Nanobody design against the Marinilabiliales ryanodine receptor Ryr

A lone tryptophan sits among prolines and acidic side chains at this site on the ryanodine receptor Ryr from Marinilabiliales. The binder is a nanobody, and the target sequence may represent just one domain of the receptor. All structures and binding outcomes here come from computation rather than experiment.

Target sequence: MNEKLDTKLIELIAEKIHEKWMQKRIEEGWTFGPERNDTKKQNPCLIPYRDLPDSEKEYDRASARETLDALHELGFQVIKRSDKHSKL

Starting nanobody: QVQLQESGGGLVQAGGSLRLSCAASGQTSNIFLMGWFRQAPGKEREFVALIGQSGGSTYYADSVQGRFTISRDNAETTVYLQMNSLKPEDTAVYYCAALVPRPGLHRDFDTYWGQGTQVTVSS

Predicted complex (target, then binder):
């Protein structure tokens, strides 16, 4: 495995983490607002991952990395199903 | 610190067009979203349009979709709102906004506002 593949996986997981956070907030009645307001349930991060500032994306990337590290420490490995035919 | 200066407001007949501009100055390198909000008398400020960084998405309120177009000149950190097919309901003070991440705070931003520019649409 090369570092580019690991980086891409981290980015995909980070996007999924953000999407799930948004889905949960929306289900709870939150909407986009230009300023965070917990009383009105408004948050400026209720936008697609690709439009987040890099500093916000890095929170999700860190969570993704920590999760992958924990899986390896627990004796698991992650294999992409389509890579079984030497896709690298 | 970011300063925003709107221009281009005015009086226009229904069906007409206006183009608003917003120039950002100061520490603009961390601006990741810019856009427009508006406030009609006696109403809360409401979202109109947002634009992301270069290559980013544009977002529009349902009430302006298809009539307004937001664009950005990243070299000068200037955002434009082309408003076509204007209606009396579009009458409001239009505010430019710029969103900047707050270092060390997750999911919380600094938002800078302009002083606003009046748009009045007569029937």
């Amino acid at each position: 495995m090369n570092e580019k593949l690991d980086t891409k996986l981290i980015e995909l997981i980070a996007e999924k983490i953000h999407e799930k956070w948004m889905q949960k907030r929306i289900e709870e009645g939150w909407t986009f607002g230009p300023e965070r307001n917990d009383t009105k349930k408004q948050n400026p991060c209720l936008i697609p991952y690709r439009d987040l500032p890099d500093s916000e994306k890095e929170y999700d990337r860190a969570s993704a990395r920590e999760t992958l590290d924990a899986l390896h420490e627990l004796g698991f490995q992650v294999i992409k199903r389509s890579d079984k035919h030497s896709k690298l | 610190q970011v300063q925003l200066q709107e221009s281009g407001g005015g009086l226009v007949q229904a069906g007409g067009s206006l183009r608003l501009s917003c120039a950002a100055s100061g520490q603009t390198s961390n601006i990741f979203l810019m856009g427009w909000f508006r406030q009609a008398p006696g109403k809360e400020r409401e979202f109109v349009a947002l634009i992301g960084q270069s290559g980013g998405s544009t977002y529009y309120a349902d009430s302006v979709q298809g009539r307004f177009t937001i664009s950005r000149d990243n070299a000068e950190t200037t955002v434009y709102l082309q408003m076509n097919s204007l209606k009396p309901e579009d009458t409001a003070v239009y505010y430019c906004a710029a969103l900047v991440p707050r270092p060390g705070l997750h999911r919380d931003f600094d938002t800078y506002w302009g002083q606003g520019t009046q748009v009045t649409v007569s029937s």

Numbering runs sequentially along each chain, not by an antibody scheme. In the starting design, CDR3 lays Arg107 against that tryptophan, target Trp21, and Phe109 against target Pro44, Cys45, Pro53 and Glu56. CDR1 also meets target Pro53, CDR2 lies by target Asp51, and framework residues cover target Phe32 and Pro34. Each mutant is made from and compared with the reference, the best design up to that point. All changes are in the binder.

1. Valine in place of Arg107 in CDR3 makes predicted binding weaker. The arginine lies against target Trp21 and Cys45, with backbone hydrogen bonds to target Asn43 and Glu56, whereas the mutant cannot be placed reliably. A short, branched side chain probably lacks the reach to cover the tryptophan ring.

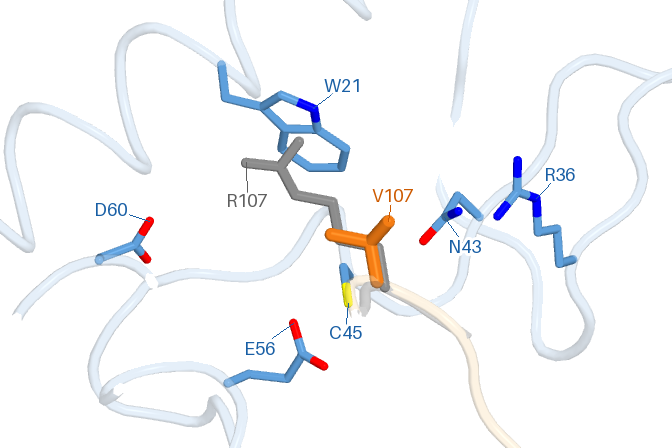
Valine (orange) in place of binder Arg107 (gray), with target residues including Trp21, Cys45 and Glu56 in blue. Throughout, dashed lines are the polar contacts of just the one model drawn; the text goes by what most predictions agree on, which may be fewer bonds.

2. With arginine in place of Phe32 in CDR1, predicted binding is about the same. Packing against target Pro53 gives way to hydrogen bonds with the backbone of target Arg50, Asp51 and Leu52. These may be offset by the like charge of nearby target Lys57 and by CDR3 losing contact with target Cys45. The phenylalanine stays.

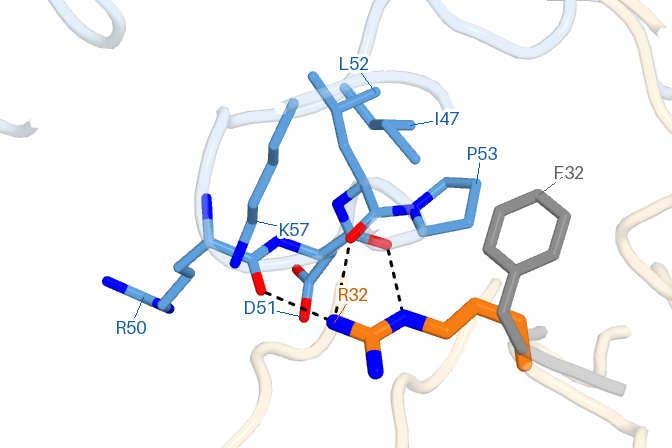
Arginine in place of binder Phe32, with target Arg50, Asp51, Leu52, Pro53 and Lys57.

3. Arginine in place of Ser57 in CDR2 performs on a par with the reference in silico. The serine hydrogen-bonds to target Arg50 and Asp51, while the arginine rests against target Pro48 and Asp51, near the positive charge of Arg50. Added packing plausibly balances the lost bonds and repulsion, and the change is not kept.

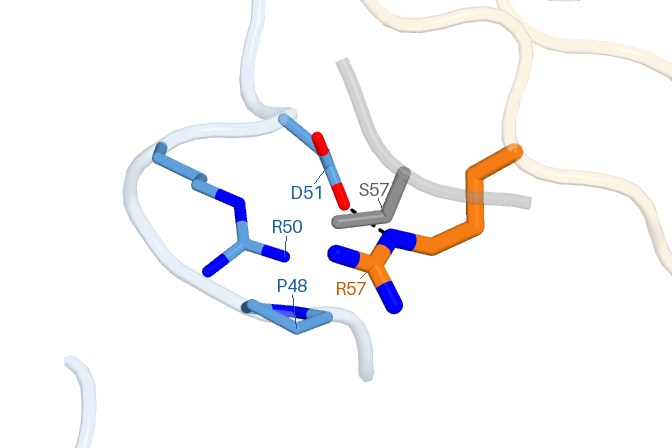
Arginine in place of binder Ser57, with target Pro48, Arg50 and Asp51.

4. Tryptophan in place of Asp108 in CDR3 leaves predicted binding essentially unchanged. Both side chains lie against target Arg36. An arginine can pair with either an acid or an aromatic face, which may be why such different residues serve equally. The starting design remains the reference.

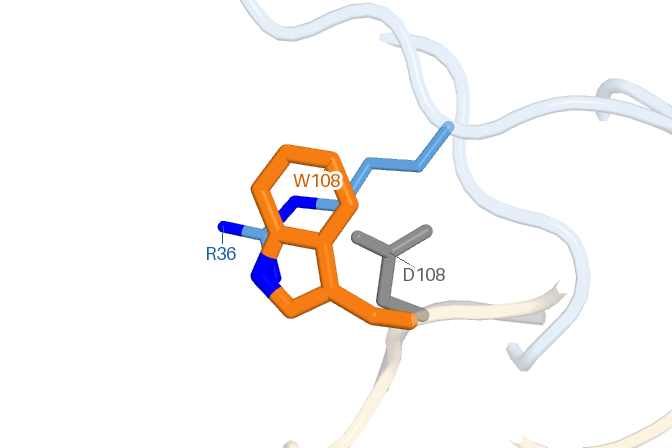
Tryptophan in place of binder Asp108, beside target Arg36.

5. A mutant with arginine in place of Gly52 in CDR2, plus isoleucine in place of Leu99 and glutamate in place of Thr111 in CDR3, is predicted to bind far more weakly. In the reference, Gly52 grazes target Asp51, Leu99 grazes target Pro34 and Pro44, and Thr111 hydrogen-bonds to the backbone of target Pro34 while touching Glu35. No dependable complex emerges for the mutant. Glutamate beside an acid or crowding by the arginine could be responsible, but neither is tested alone.

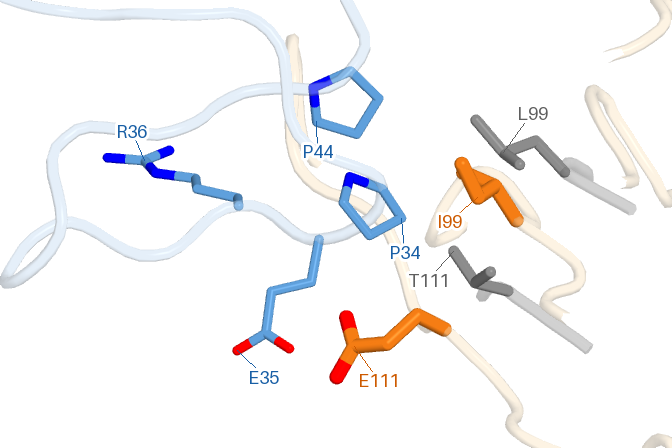
Glutamate in place of binder Thr111 and isoleucine in place of Leu99, with target Pro34, Glu35, Arg36 and Pro44.

6. Threonine in place of Gly55 in CDR2, with arginine in place of His106 and phenylalanine in place of Asp108 in CDR3, outperforms the reference in silico. Thr55 hydrogen-bonds to target Asp51, where glycine has no steady contact. Arg106 stays against target Tyr59 and trades the histidine's hydrogen bond with target Glu56 for a salt bridge to Asp60. Phe108 still meets target Arg36. The new polar contacts suit an acidic surface, though no single change can be credited. This mutant becomes the reference.

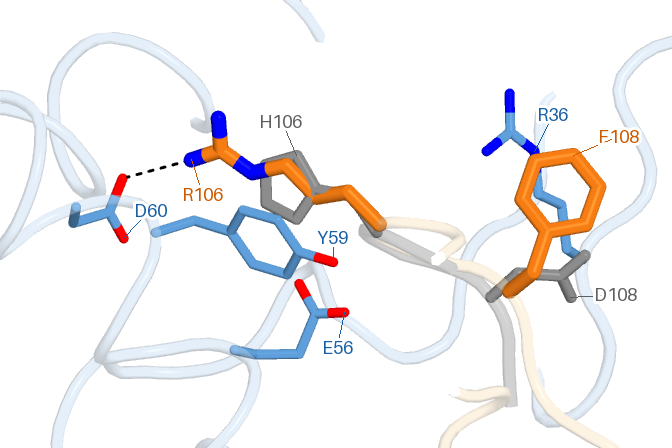
Arginine in place of binder His106 and phenylalanine in place of Asp108, with target Arg36, Glu56, Tyr59 and Asp60.

7. Leucine in place of Phe32 makes predicted binding much weaker. The ring now covers target Ile47, Leu52 and Pro53, and with leucine the binder's position becomes uncertain. Since arginine is tolerated here in the starting design, the need may be for reach or a flat group more than for hydrophobicity alone.

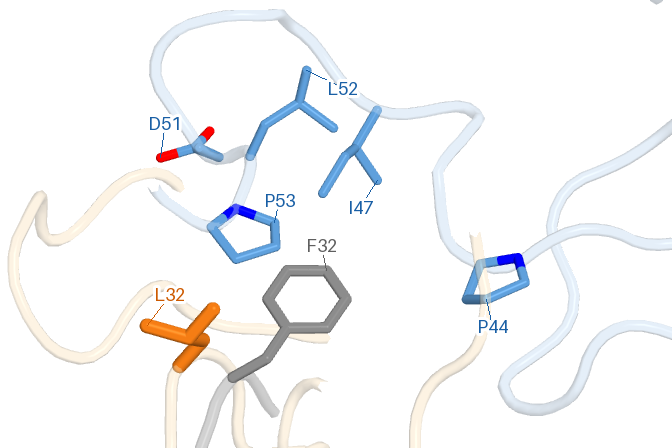
Leucine in place of binder Phe32, with target Ile47, Leu52 and Pro53.

8. Glycine in place of Pro101 and tyrosine in place of Arg106, both in CDR3, together underperform by a wide margin in silico. The mutant gives up the proline that touches target Pro53 and the charge that pairs with target Asp60, and it has no trustworthy bound arrangement. Glycine may loosen the loop, or tyrosine may fit poorly beside target Tyr59.

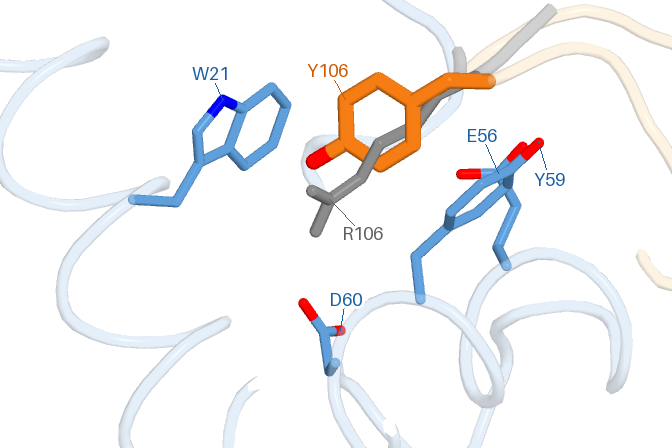
Tyrosine in place of binder Arg106, with target Trp21, Glu56, Tyr59 and Asp60.

9. With lysine in place of Thr55 and phenylalanine in place of Pro101, the nanobody is predicted to bind more weakly. Lys55 leans on target Arg50, and both position 55 and binder Tyr59 lose their hydrogen bonds to target Asp51. Phe101 spreads beyond target Pro53 to Cys45, Leu52 and Glu56, but binder Arg107 loses its contacts with target Arg36 and Cys45. The broader packing seems to come at its neighbours' expense.

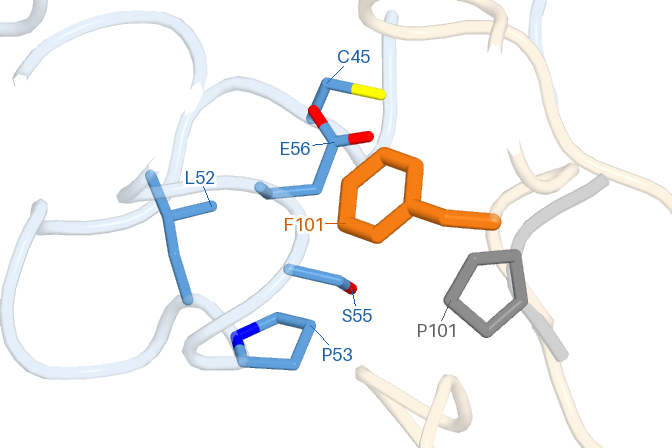
Phenylalanine in place of binder Pro101, with target Cys45, Leu52, Pro53 and Glu56.

10. Arginine in place of Gly104 in CDR3 makes little difference to predicted binding. Either residue only brushes target Tyr59, so the added charge apparently finds no partner. The glycine stays.

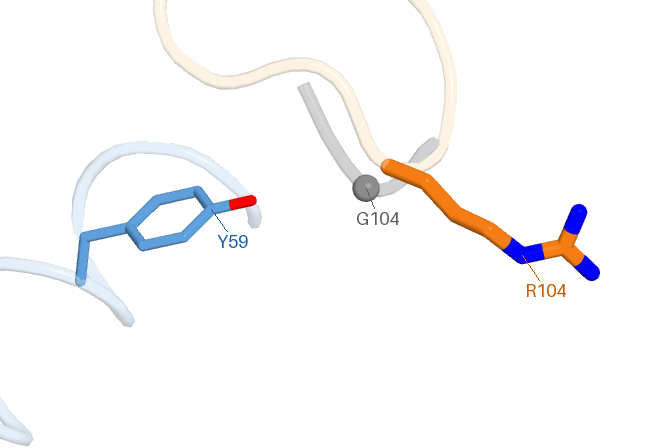
Arginine in place of binder Gly104, with target Tyr59.

11. Glutamate in place of Arg106, isoleucine in place of Phe108 and tyrosine in place of Phe109 make predicted binding far weaker. In the reference, these CDR3 residues engage target Tyr59 and Asp60, Arg36, and the patch of Pro44, Cys45 and Pro53, respectively. The mutant finds no convincing placement. An acid facing target Asp60 and a hydroxyl entering a largely nonpolar patch are both plausible costs.

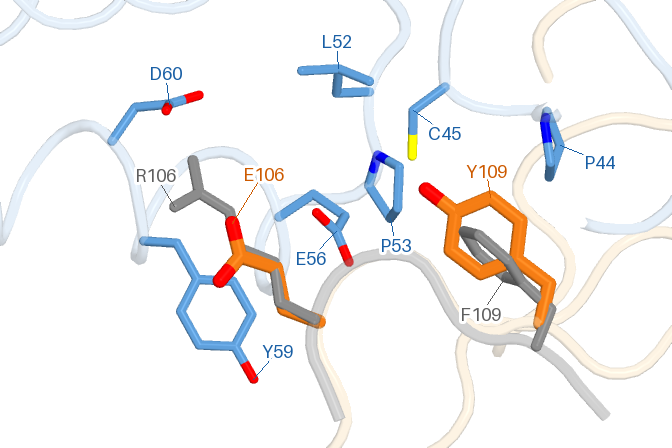
Tyrosine in place of binder Phe109 and glutamate in place of Arg106, with target Pro44, Cys45, Pro53, Tyr59 and Asp60.

12. Combining phenylalanine in place of Pro101, isoleucine in place of Leu105 and leucine in place of Phe109 gives a mutant that greatly underperforms in silico. In the reference, Leu105 skims target Glu56 and Tyr59, while Pro101 and Phe109 share target Pro53. The new contacts are too uncertain to read, but reshaping both CDR3 residues around that proline may spoil the fit.

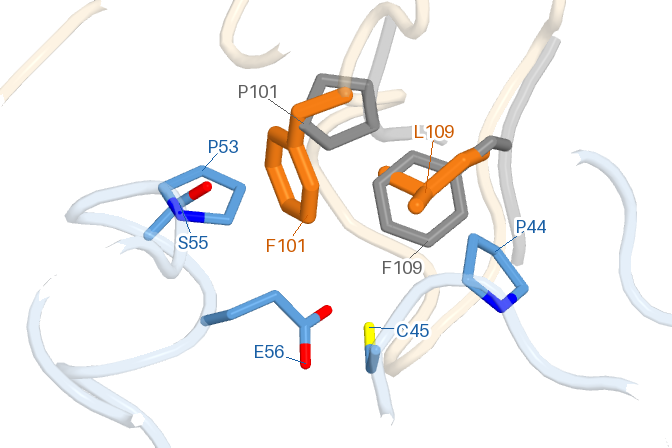
Leucine in place of binder Phe109 and phenylalanine in place of Pro101, with target Pro44, Cys45 and Pro53.

13. Lysine in place of Arg106 roughly matches the reference in silico. It preserves both the packing against target Tyr59 and the salt bridge to target Asp60, as suits another long, positive side chain. The reference keeps its arginine.

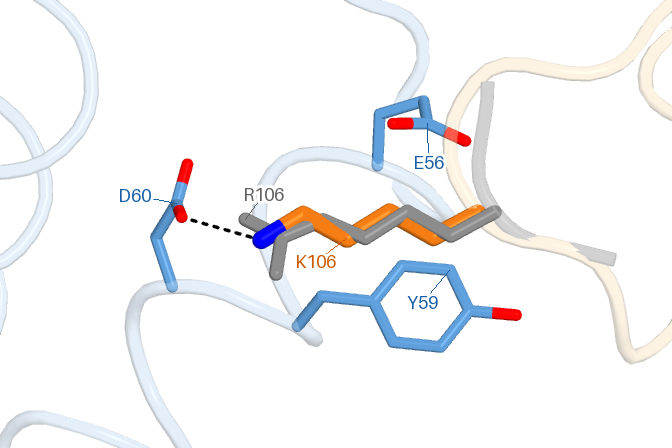
Lysine in place of binder Arg106, with target Glu56, Tyr59 and Asp60.

14. With asparagine in place of Gly52, predicted binding is stronger. Glycine has no lasting contact here, whereas the amide hydrogen-bonds to the backbone of target Asp51. That bond appears to outweigh the one binder Tyr59 loses to the same residue. The gain belongs to this single change, and the mutant becomes the reference.

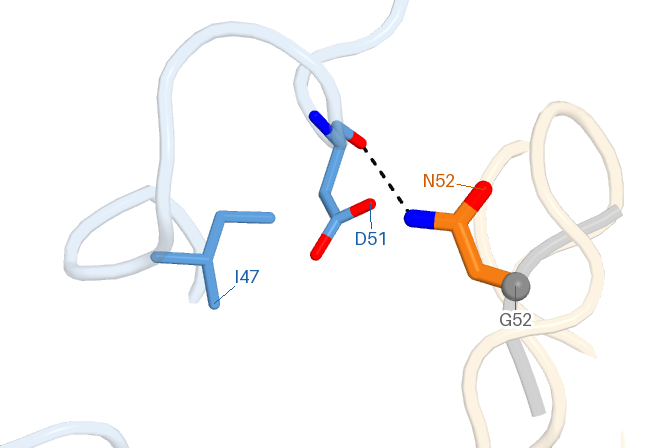
Asparagine in place of binder Gly52, with target Ile47 and Asp51.

15. A mutant carrying isoleucine in place of Arg107 and tyrosine in place of Phe109 is predicted to bind much more weakly. The original pair covers target Trp21, Pro44, Cys45 and Pro53, and without it no clear binding mode appears. Isoleucine is branched like the valine of mutant 1 and may share its shortcoming, while the tyrosine's part is unresolved.

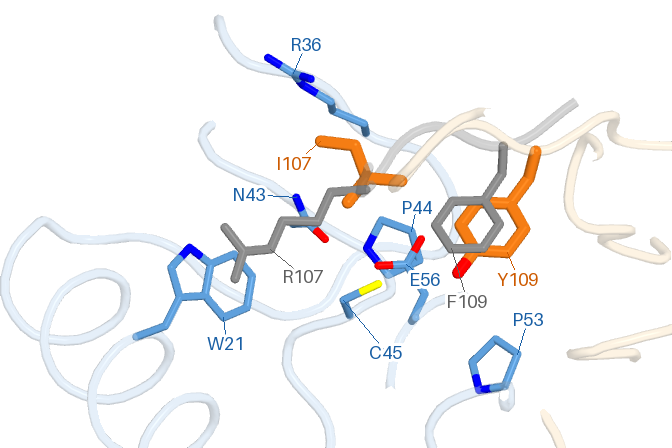
Isoleucine in place of binder Arg107 and tyrosine in place of Phe109, with target Trp21, Pro44, Cys45 and Pro53.

16. Aspartate in place of Phe108, a return to the starting residue, leaves predicted binding about level. Contact with target Arg36 persists, binder Arg106 adds a salt bridge to target Glu56, and binder Arg107 regains a backbone hydrogen bond to target Asn43. Phe108 is retained, although this result suggests that the gain in mutant 6 owes more to its other changes.

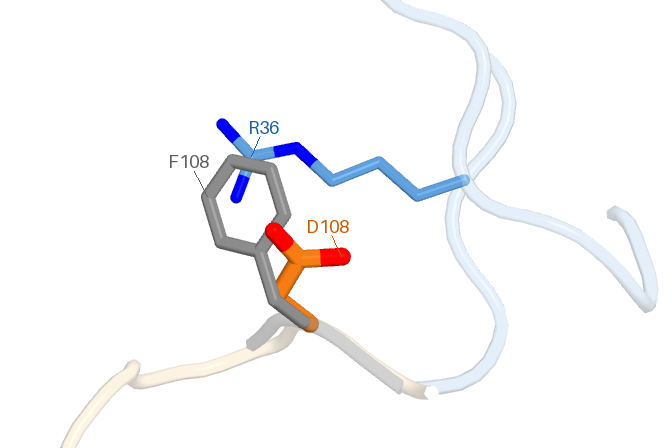
Aspartate in place of binder Phe108, beside target Arg36.

17. Arginine in place of Leu105, aspartate in place of Phe108 and tyrosine in place of Thr111 bring no appreciable shift in predicted binding. Position 105 remains at the fringe of target Glu56 and Tyr59, and position 108 loosens against target Arg36. Tyr111 turns a glancing contact with target Glu35 into packing and hydrogen-bonds to the backbone of target Pro34 and Arg36. Gains and losses may cancel, and none of the changes is kept.

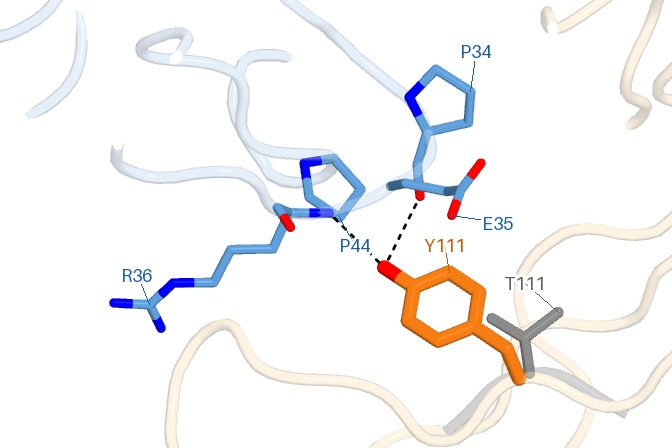
Tyrosine in place of binder Thr111, with target Pro34, Glu35, Arg36 and Pro44.

18. With leucine in place of Pro101, valine in place of Arg107 and tryptophan in place of Phe109, predicted binding is far weaker. The replaced side chains span target Trp21, Pro44, Cys45 and Pro53, and the mutant's orientation is poorly defined. Valine is already unfavorable alone, and the bulkier leucine and tryptophan may add crowding.

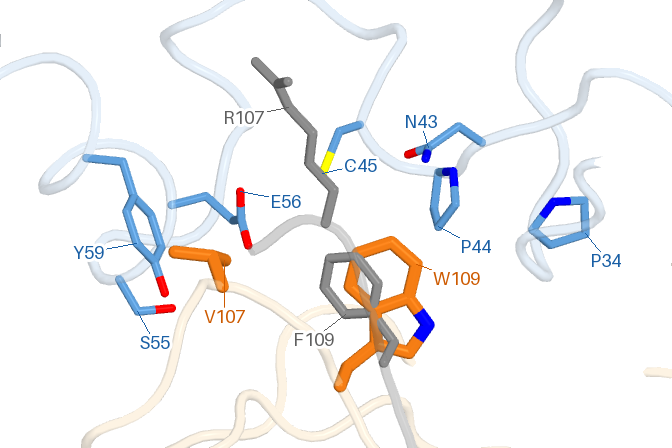
Tryptophan in place of binder Phe109 and valine in place of Arg107, laid onto the earlier design's pose, with target Asn43, Pro44, Cys45 and Glu56.

19. Isoleucine in place of Leu99 and glutamine in place of Arg106 yield a mutant predicted to bind more tightly. Ile99 settles against target Pro34, which leucine only grazes. Gln106 keeps the contact with target Tyr59 but gives up the salt bridge to Asp60. Binder Leu105 and Arg107 gain backbone hydrogen bonds to target Tyr59 and Asn43, respectively, while binder Thr55 and Ser57 lose their hydrogen bonds to target Asp51. A better seated CDR3 may explain the gain, though neither change is isolated. Both are carried forward.

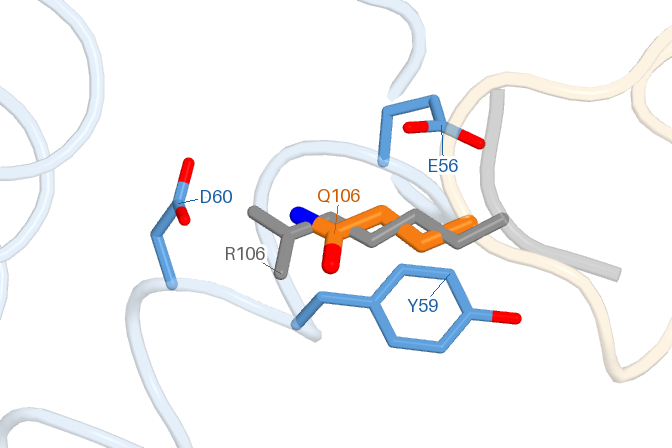
Glutamine in place of binder Arg106, with target Glu56, Tyr59 and Asp60.

Mutant 19 is the best design overall. It differs from the start by Asn52, Thr55, Ile99, Gln106 and Phe108, has a confidently modelled interface, and is predicted to bind far more tightly than the starting nanobody.

Final nanobody: QVQLQESGGGLVQAGGSLRLSCAASGQTSNIFLMGWFRQAPGKEREFVALINQSTGSTYYADSVQGRFTISRDNAETTVYLQMNSLKPEDTAVYYCAAIVPRPGLQRFFDTYWGQGTQVTVSS

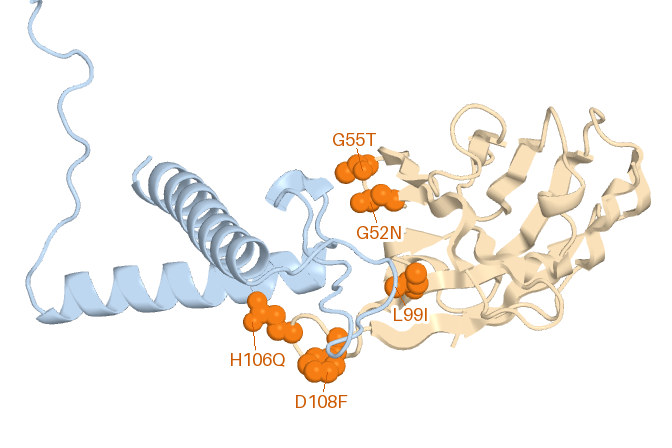
The final complex, with the target pale blue, the binder pale orange and side chains that differ from the start as orange spheres.

The predictions favor a binder that keeps Arg107 across target Trp21 and Cys45, with binder Phe32, Pro101 and Phe109 around the target's Pro44, Cys45 and Pro53 patch. Single changes argue against valine at binder position 107 and leucine at 32, although arginine is tolerated at 32. Every mutant altering Pro101 or Phe109 also underperforms in silico, but always alongside other changes.

Around this core, the predictions favor asparagine at binder position 52, bonding to the backbone of target Asp51. Binder Thr55 beside that aspartate and Ile99, which joins framework side chains on target Pro34, have support only in combinations. Binder position 106 seems to suit a long polar side chain against target Tyr59, with positive charge optional, while 108 accepts an acid or an aromatic ring.

Extra arginines at binder positions 57, 104 and 105 bring no predicted benefit despite the site's acids. Arginine at 52, glutamate at 111, and glutamate or tyrosine at 106 appear only in combinations with much weaker predicted binding, and are best avoided until examined singly.